User: The target is the bacterial NADH-quinone oxidoreductase subunit NuoE.

Target sequence: MKQEVNGAPKEERNTNYQRKFEKVNEIINRLGRSQSALIPILQEVQEEYRYLPEEILTYIATALGLSPASVFGVATFYAQFSLEAKGKYVIKVCDGTACHVRGSEPVLEAIKKRVNLSGKKKTTDDLRYTVETVSCLGACGLAPVVMINDKIYGQMTPEAITIILDQLEKEDAADE

Starting binder: GNHSKEEIERQRKIDLIYLLMEKVAKKLDEMEDEEKAEREFKAIIKAIKNEDLARAIRLQRKVLAQ

Backbone model:
């Protein structure tokens, strides 16, 4: 029994520790273990894992001979890094005063309802969507404004954003 | 440059933790009890974060002995 399990493909598990550390080790081996490699390593880890997992940051500290506190400090200081998993589509809803007056809150609630997010949770379990608020997207004349990744959508309504999200899911189904 | 005997020993422990992690990861993947594997993994990570290096090594060796 034990030998047959080891000789056959294992069922997929929620966590694959070997694969997790193999990916970060490839990055470290290529970029080096010098303390000056920290930010380049974090950039590639962010790209590979889509965020900076706590266990990976802790491991990087060990590999570079840095204190875990200093590595976490760098990871939290720079806006380009995220210690939370990010979805494939990062939706940013402007909640600045102009957008709020023109109805950004109903748009935000429509997004959360459509992607099934509640409470303080920002990222869907399937890692498809992250929903955040931002204070200014630089397009107040188009309020209320929503950004999805790099695209800005002005004059949003709950109905308009729902249509956009429906289209994104059709595109995902076609790409799979 | 500024390496006391205590700092040299600290660095040796850090190097060992780093070296052992791939073997630990393999052993954790082989464990049938996924919840136990996650608890032991998190305990190792917490020990490293707290710079309790002797505990981190002890916990890694416990996983490897299974």
């Amino acid at each position: 029994m034990k030998q047959e399990v080891n000789g056959a493909p294992k069922e997929e598990r929620n966590t694959n520790y070997q694969r997790k550390f193999e990916k970060v080790n490839e990055i470290i081996n290529r970029l080096g273990r010098s303390q000056s490699a920290l930010i380049p390593i974090l950039q590639e880890v962010q790209e590979e894992y889509r965020y900076l997992p706590e266990e990976i940051l802790t491991y990087i500290a060990t590999a570079l001979g840095l204190s875990p506190a200093s590595v976490f400090g760098v990871a939290t200081f720079y806006a380009q890094f995220s210690l939370e998993a990010k979805g494939k589509y990062v939706i940013k809803v402007c909640d600045g005063t102009a957008c709020h007056v023109r109805g950004s809150e109903p748009v935000l609630e429509a997004i959360k309802k459509r992607v099934n997010l509640s409470g303080k949770k920002k990222t869907t379990d399937d890692l498809r969507y992250t929903v955040e608020t931002v204070s200014c997207l630089g397009a107040c004349g188009l309020a209320p404004v929503v950004m999805i990744n790099d695209k800005i959508y002005g004059q949003m309504t709950p109905e308009a954003i729902t249509i956009i999200l429906d289209q994104l899911e059709k595109e995902d189904a076609a790409d799979e | 440059g500024n390496h006391s005997k205590e700092e040299i020993e600290r660095q040796r422990k850090i190097d060992l933790i780093y070296l052992l992690m791939e073997k630990v990861a393999k052993k954790l993947d082989e464990m049938e009890d996924e919840e136990k594997a996650e608890r032991e993994f998190k305990a190792i990570i917490k020990a490293i974060k707290n710079e309790d290096l002797a505990r981190a090594i002890r916990l890694q060796r416990k996983v490897l002995a299974q």

Model: Every structure and every effect on binding described here is a computed prediction, not a measurement.

User: Is the p.Ala37Leu/p.Phe41Tyr/p.Lys49Val candidate worse at binding than the starting design?

Model: Yes, it is predicted to be far worse, with no reliable bound structure. These mutations all lie in the binder's second helix, where Ala37 grazes target Arg13 and Tyr17, Phe41 rests on target Tyr17, Phe21 and Glu55, and Lys49 forms a salt bridge with target Glu54. Crowding or the lost charge could be responsible. The start remains the working design.

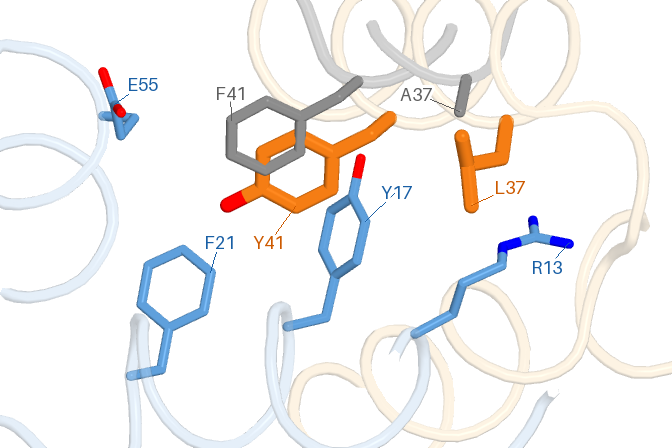
Binder p.Phe41Tyr and p.Ala37Leu near target Arg13, Tyr17, Phe21 and Glu55, with old side chains gray, new ones orange and target residues blue. Throughout, dashed lines are the polar contacts of just the one model drawn; a bond that most other predictions lack is treated as absent in the text.

User: What's the verdict on p.Phe41Tyr alone?

Model: Unfavorable: weaker predicted binding. Tyrosine keeps the ring's contacts and reaches target Lys20, but its hydroxyl finds no hydrogen bond, and binder Met21 loses touch with target Phe21. An unpaired polar group may be costly in this pose.

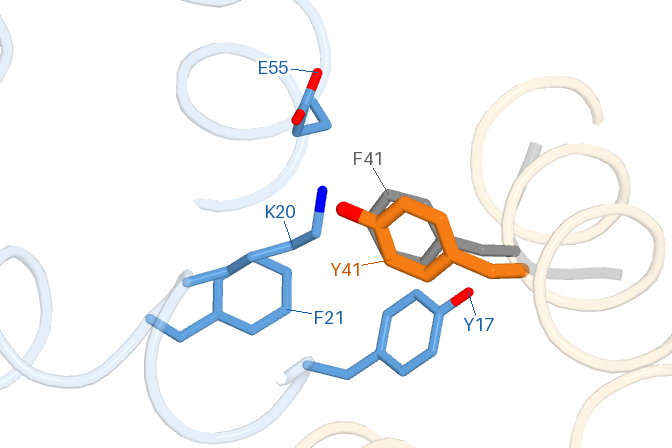
Binder p.Phe41Tyr beside target Tyr17, Lys20, Phe21 and Glu55.

User: Does p.Ala37Pro bind more tightly or more loosely?

Model: More loosely, by prediction. Proline sits against target Tyr17, but binder Asp29 and Met31 lose their backbone hydrogen bonds to target Arg13. Proline fits helices poorly and may disturb the nearby loop.

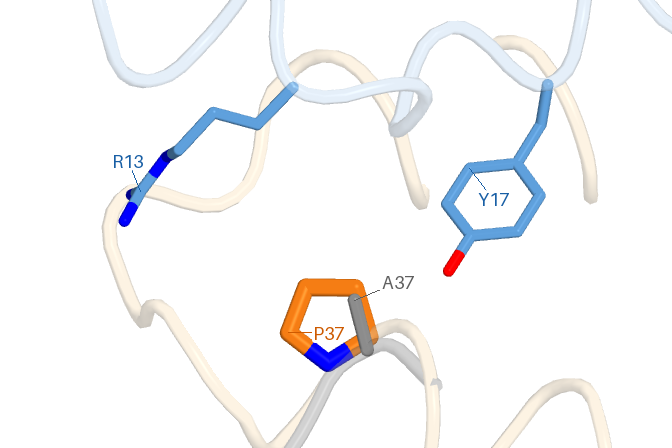
Binder p.Ala37Pro near target Arg13 and Tyr17.

User: Tell me whether p.Glu22Asp/p.Asp29Glu/p.Glu30Asp affects binding.

Model: It seems to: predicted binding weakens greatly, leaving no dependable pose. In the binder's first helix, Glu22 hydrogen-bonds to target Asn25, Glu30 brushes target Arg13, and Asp29 hydrogen-bonds to target Gln18 and the backbone of Tyr17 and Gln18. The charges are unchanged, so length may matter, plausibly at Asp29, though that mutation is not isolated.

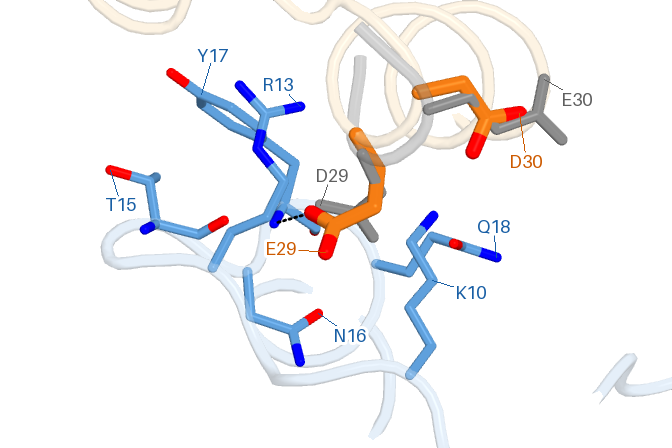
Binder p.Asp29Glu and p.Glu30Asp near target Arg13, Asn16, Tyr17 and Gln18.

User: If p.Met21Phe were made, would binding suffer?

Model: No, it is expected to improve, and this becomes the working design. Both side chains lie against target Phe21 and Tyr59 from the first helix. With the partners unchanged, the likely benefit is a rigid ring fitting these aromatics better than flexible methionine does.

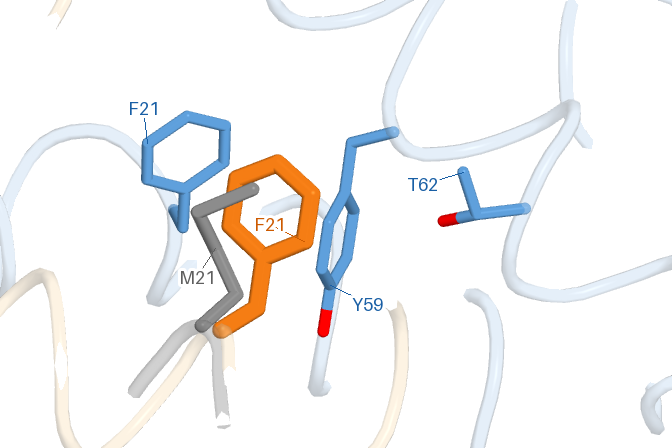
Binder p.Met21Phe beside target Phe21, Tyr59 and Thr62.

User: Is p.Glu22Met/p.Phe41Tyr/p.Ile48Leu a stronger or weaker binder than the working design?

Model: Stronger in the prediction, so all three mutations carry forward. Binder Glu22 has no stable contact by this stage, whereas methionine spreads over target Gln18, Phe21, Glu22 and Asn25. Binder Tyr41 now hydrogen-bonds to target Lys20 and Glu55, and Leu48 meets target Thr62 where isoleucine meets Thr58.

Elsewhere some packing on those threonines is lost, but binder Arg10, Asp15 and Tyr18 gain polar links to the target's Gly65 backbone, Arg33 and Asn25, respectively. No single mutation can take the credit, although Tyr41, unfavorable alone, evidently can be accommodated in this setting.

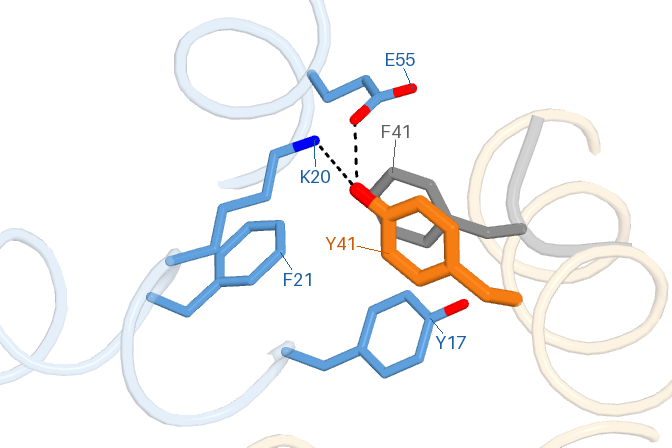
Binder p.Phe41Tyr among target Tyr17, Lys20, Phe21 and Glu55.

User: Is p.Tyr41Lys worse at binding than the working design?

Model: Yes, far worse by prediction, and no convincing complex forms. Lysine could in principle pair with target Glu55, but it gives up the ring against target Tyr17 and Phe21 and brings positive charge near target Lys20. This site probably needs an aromatic.

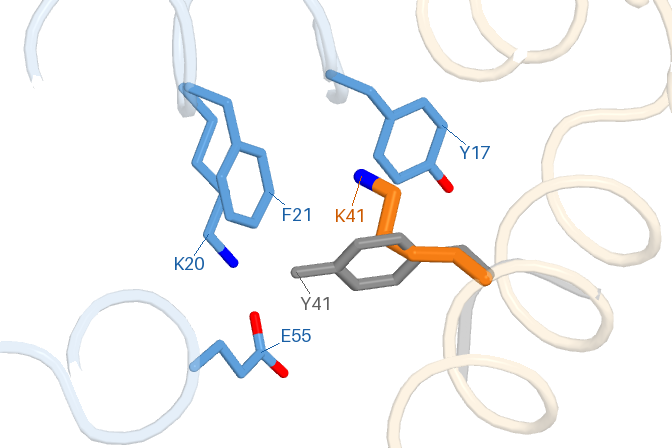
Binder p.Tyr41Lys, overlaid on the earlier pose, near target Tyr17, Lys20, Phe21 and Glu55.

User: What's the verdict on p.Tyr18Phe?

Model: Indifferent: no real predicted change, so Tyr18 stays. This first-helix residue loses its hydrogen bonds to target Asn25 and Asn29, yet its ring still nestles among target Ile28, Arg33, Tyr59 and Ala63. The ring seems to matter more than the hydroxyl.

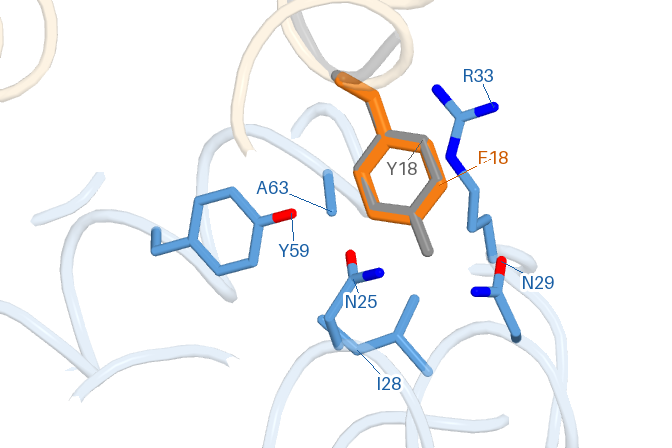
Binder p.Tyr18Phe among target Asn25, Ile28, Asn29, Arg33, Tyr59 and Ala63.

User: Does p.Ala25Met/p.Tyr41Phe/p.Leu48Met bind more tightly or more loosely?

Model: Neither; it is modelled to bind about as well and is not adopted. Binder Met25 adds target Phe21 to alanine's contacts with Tyr17 and Gln18, while Met48 extends from target Thr62 to Thr58 and Tyr59. However, binder position 41 loses its hydrogen bonds, and Tyr18 loses its bond to target Asn25. Extra packing may offset the polar losses.

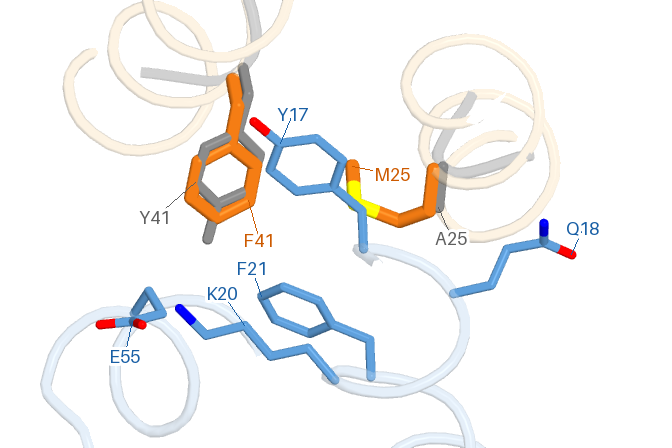
Binder p.Tyr41Phe and p.Ala25Met near target Tyr17, Gln18, Lys20, Phe21 and Glu55.

User: Tell me whether p.Glu38Asn/p.Tyr41Arg/p.Leu48Phe affects binding.

Model: It seems to: computed binding falls sharply, with no trustworthy pose. The mutations shorten binder Glu38, which hydrogen-bonds to target Tyr17, add bulk near target Thr62, and again replace the binder's ring at 41 with a positive charge. That echoes the lysine result, but any of them could contribute.

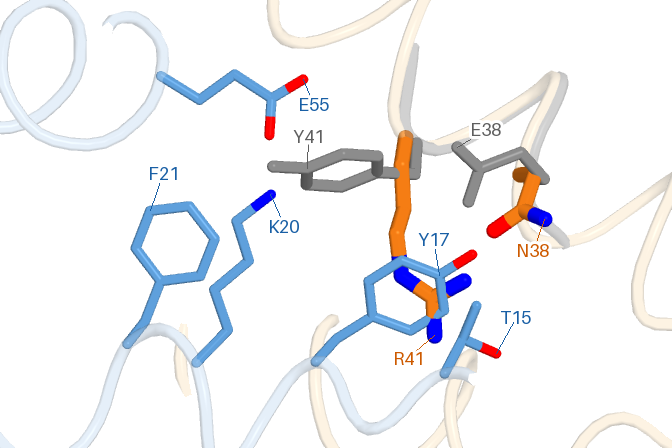
Binder p.Tyr41Arg and p.Glu38Asn, overlaid on the earlier pose, near target Tyr17, Lys20, Phe21 and Glu55.

User: If p.Glu51Leu were made, would binding suffer?

Model: No, it is predicted to hold steady, and Glu51 stays. Either side chain at this binder loop position leans on target Ser67 and Pro68, suggesting the charge is dispensable.

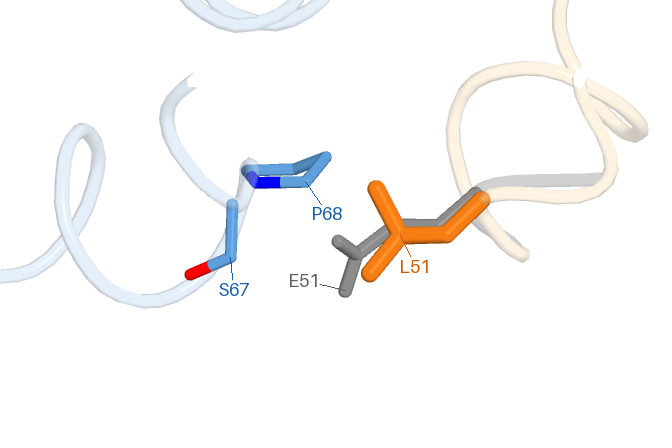
Binder p.Glu51Leu beside target Ser67 and Pro68.

User: Is p.Ala37Gly a stronger or weaker binder?

Model: Neither, about on par in the prediction, so Ala37 remains. Glycine only skims target Tyr17. Binder Glu34 loses its salt bridge to target Arg13, and Glu38 its backbone hydrogen bond to target Tyr17, at little apparent cost. Unlike proline, glycine preserves the backbone bonds to Arg13, which may explain the difference.

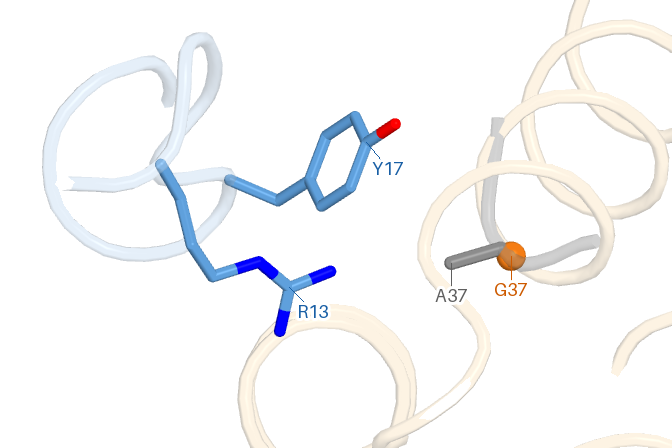
Binder p.Ala37Gly near target Arg13 and Tyr17.

User: Is p.Tyr18Asn/p.Phe21Tyr/p.Glu34Met worse at binding?

Model: Yes, it is predicted to be much worse. Binder Asn18 retains only target Ala63 from tyrosine's broad patch. Binder Tyr21 still meets target Phe21 and Tyr59, while Met34 touches target Arg13 without a salt bridge. The link from binder Asp15 to target Arg33 also breaks. Losing the ring at 18 is a likely cause, though untested alone.

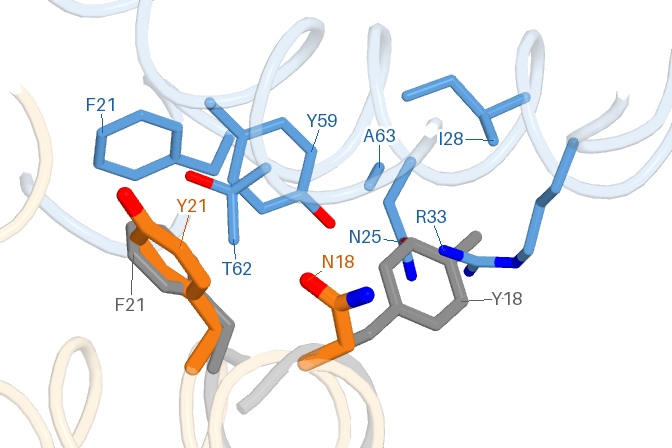
Binder p.Tyr18Asn and p.Phe21Tyr near target Phe21, Ile28, Arg33, Tyr59 and Ala63.

User: What's the verdict on p.Lys49Leu?

Model: Indifferent: predicted binding is similar, and Lys49 stays. Leucine trades the salt bridge with target Glu54 and contact with Thr58 for packing on target Pro68 and Phe72. Nonpolar contact apparently can replace the charge pair, so lost charge alone is unlikely to explain the first candidate.

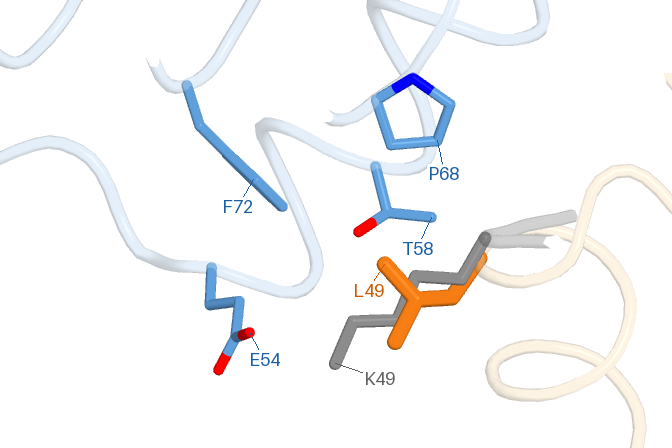
Binder p.Lys49Leu near target Glu54, Thr58, Pro68 and Phe72.

User: Does p.Ile14Val/p.Asp15Pro/p.Glu30Lys bind more tightly or more loosely?

Model: Much more loosely, according to the prediction. Binder position 14 shifts from target Ala63 to Thr62, Pro15 forfeits the salt bridge to target Arg33, and Lys30, like the glutamate, hardly reaches target Arg13. Binder Arg10 also lets go of target Gly65, and Tyr18 of target Ile28. Proline may distort the first helix, though the mutations cannot be separated.

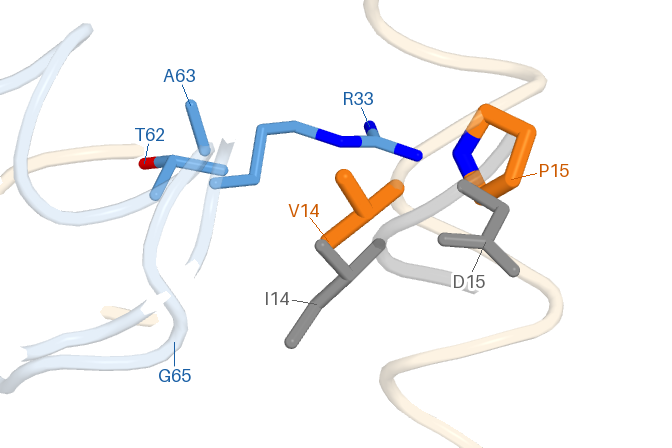
Binder p.Ile14Val and p.Asp15Pro near target Arg33, Thr62, Ala63 and Gly65.

User: Tell me whether p.Ile17Tyr/p.Ala25Lys/p.Leu28Asn affects binding.

Model: It seems to: predicted binding drops steeply, and no credible pose emerges. Binder Ile17 only brushes target Thr62, but Ala25 and Leu28 both cover target Tyr17. Since methionine at 25 is tolerated in another combination, charge or polarity against that ring is a likelier problem than size at 25.

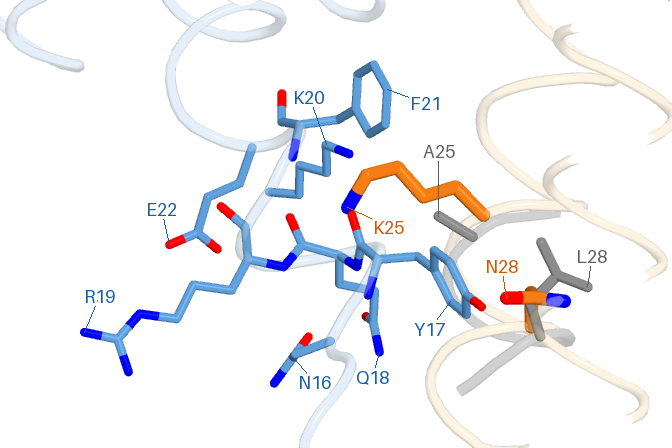
Binder p.Ala25Lys and p.Leu28Asn, overlaid on the earlier pose, near target Tyr17, Gln18 and Phe21.

User: Which design is best overall, and what does this target want?

Model: The best carries p.Met21Phe/p.Glu22Met/p.Phe41Tyr/p.Ile48Leu. It has a confidently modelled interface and is predicted to bind far better than the start.

Final binder: GNHSKEEIERQRKIDLIYLLFMKVAKKLDEMEDEEKAEREYKAIIKALKNEDLARAIRLQRKVLAQ

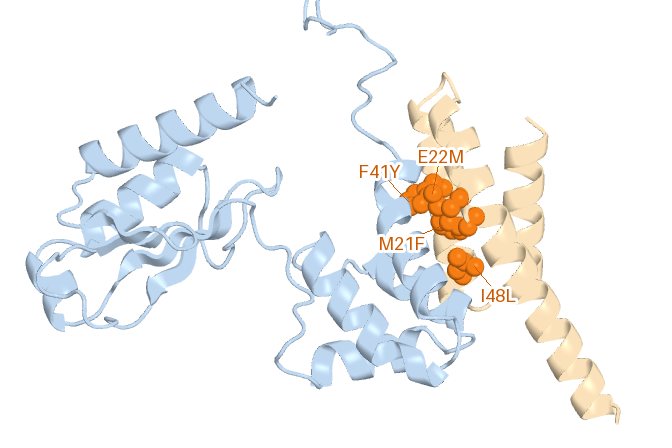
The whole final complex, with the target pale blue, the binder pale orange and side chains that differ from the start as orange spheres.

The predictions favor aromatic rings at binder positions 18, 21 and 41, covering target Tyr17, Phe21, Ile28 and Tyr59. Phenylalanine beats methionine at 21, the hydroxyl at 18 is optional, and the value of the hydroxyl at 41 depends on its surroundings. Nonpolar side chains at binder 22, 25, 28 and 48 appear to suit the adjoining surface.

Around this core, they favor keeping binder Asp15 against target Arg33, Asp29 against target Tyr17 and Gln18, and Glu38 against target Tyr17, although these are tested only in combinations. Binder positions 49 and 51 each accept leucine, and 37 accepts alanine or glycine. The predictions argue against positive charge at 41 and proline at 37 and, less certainly, against proline at 15, a small side chain at 18, and polar or charged residues at 25 and 28.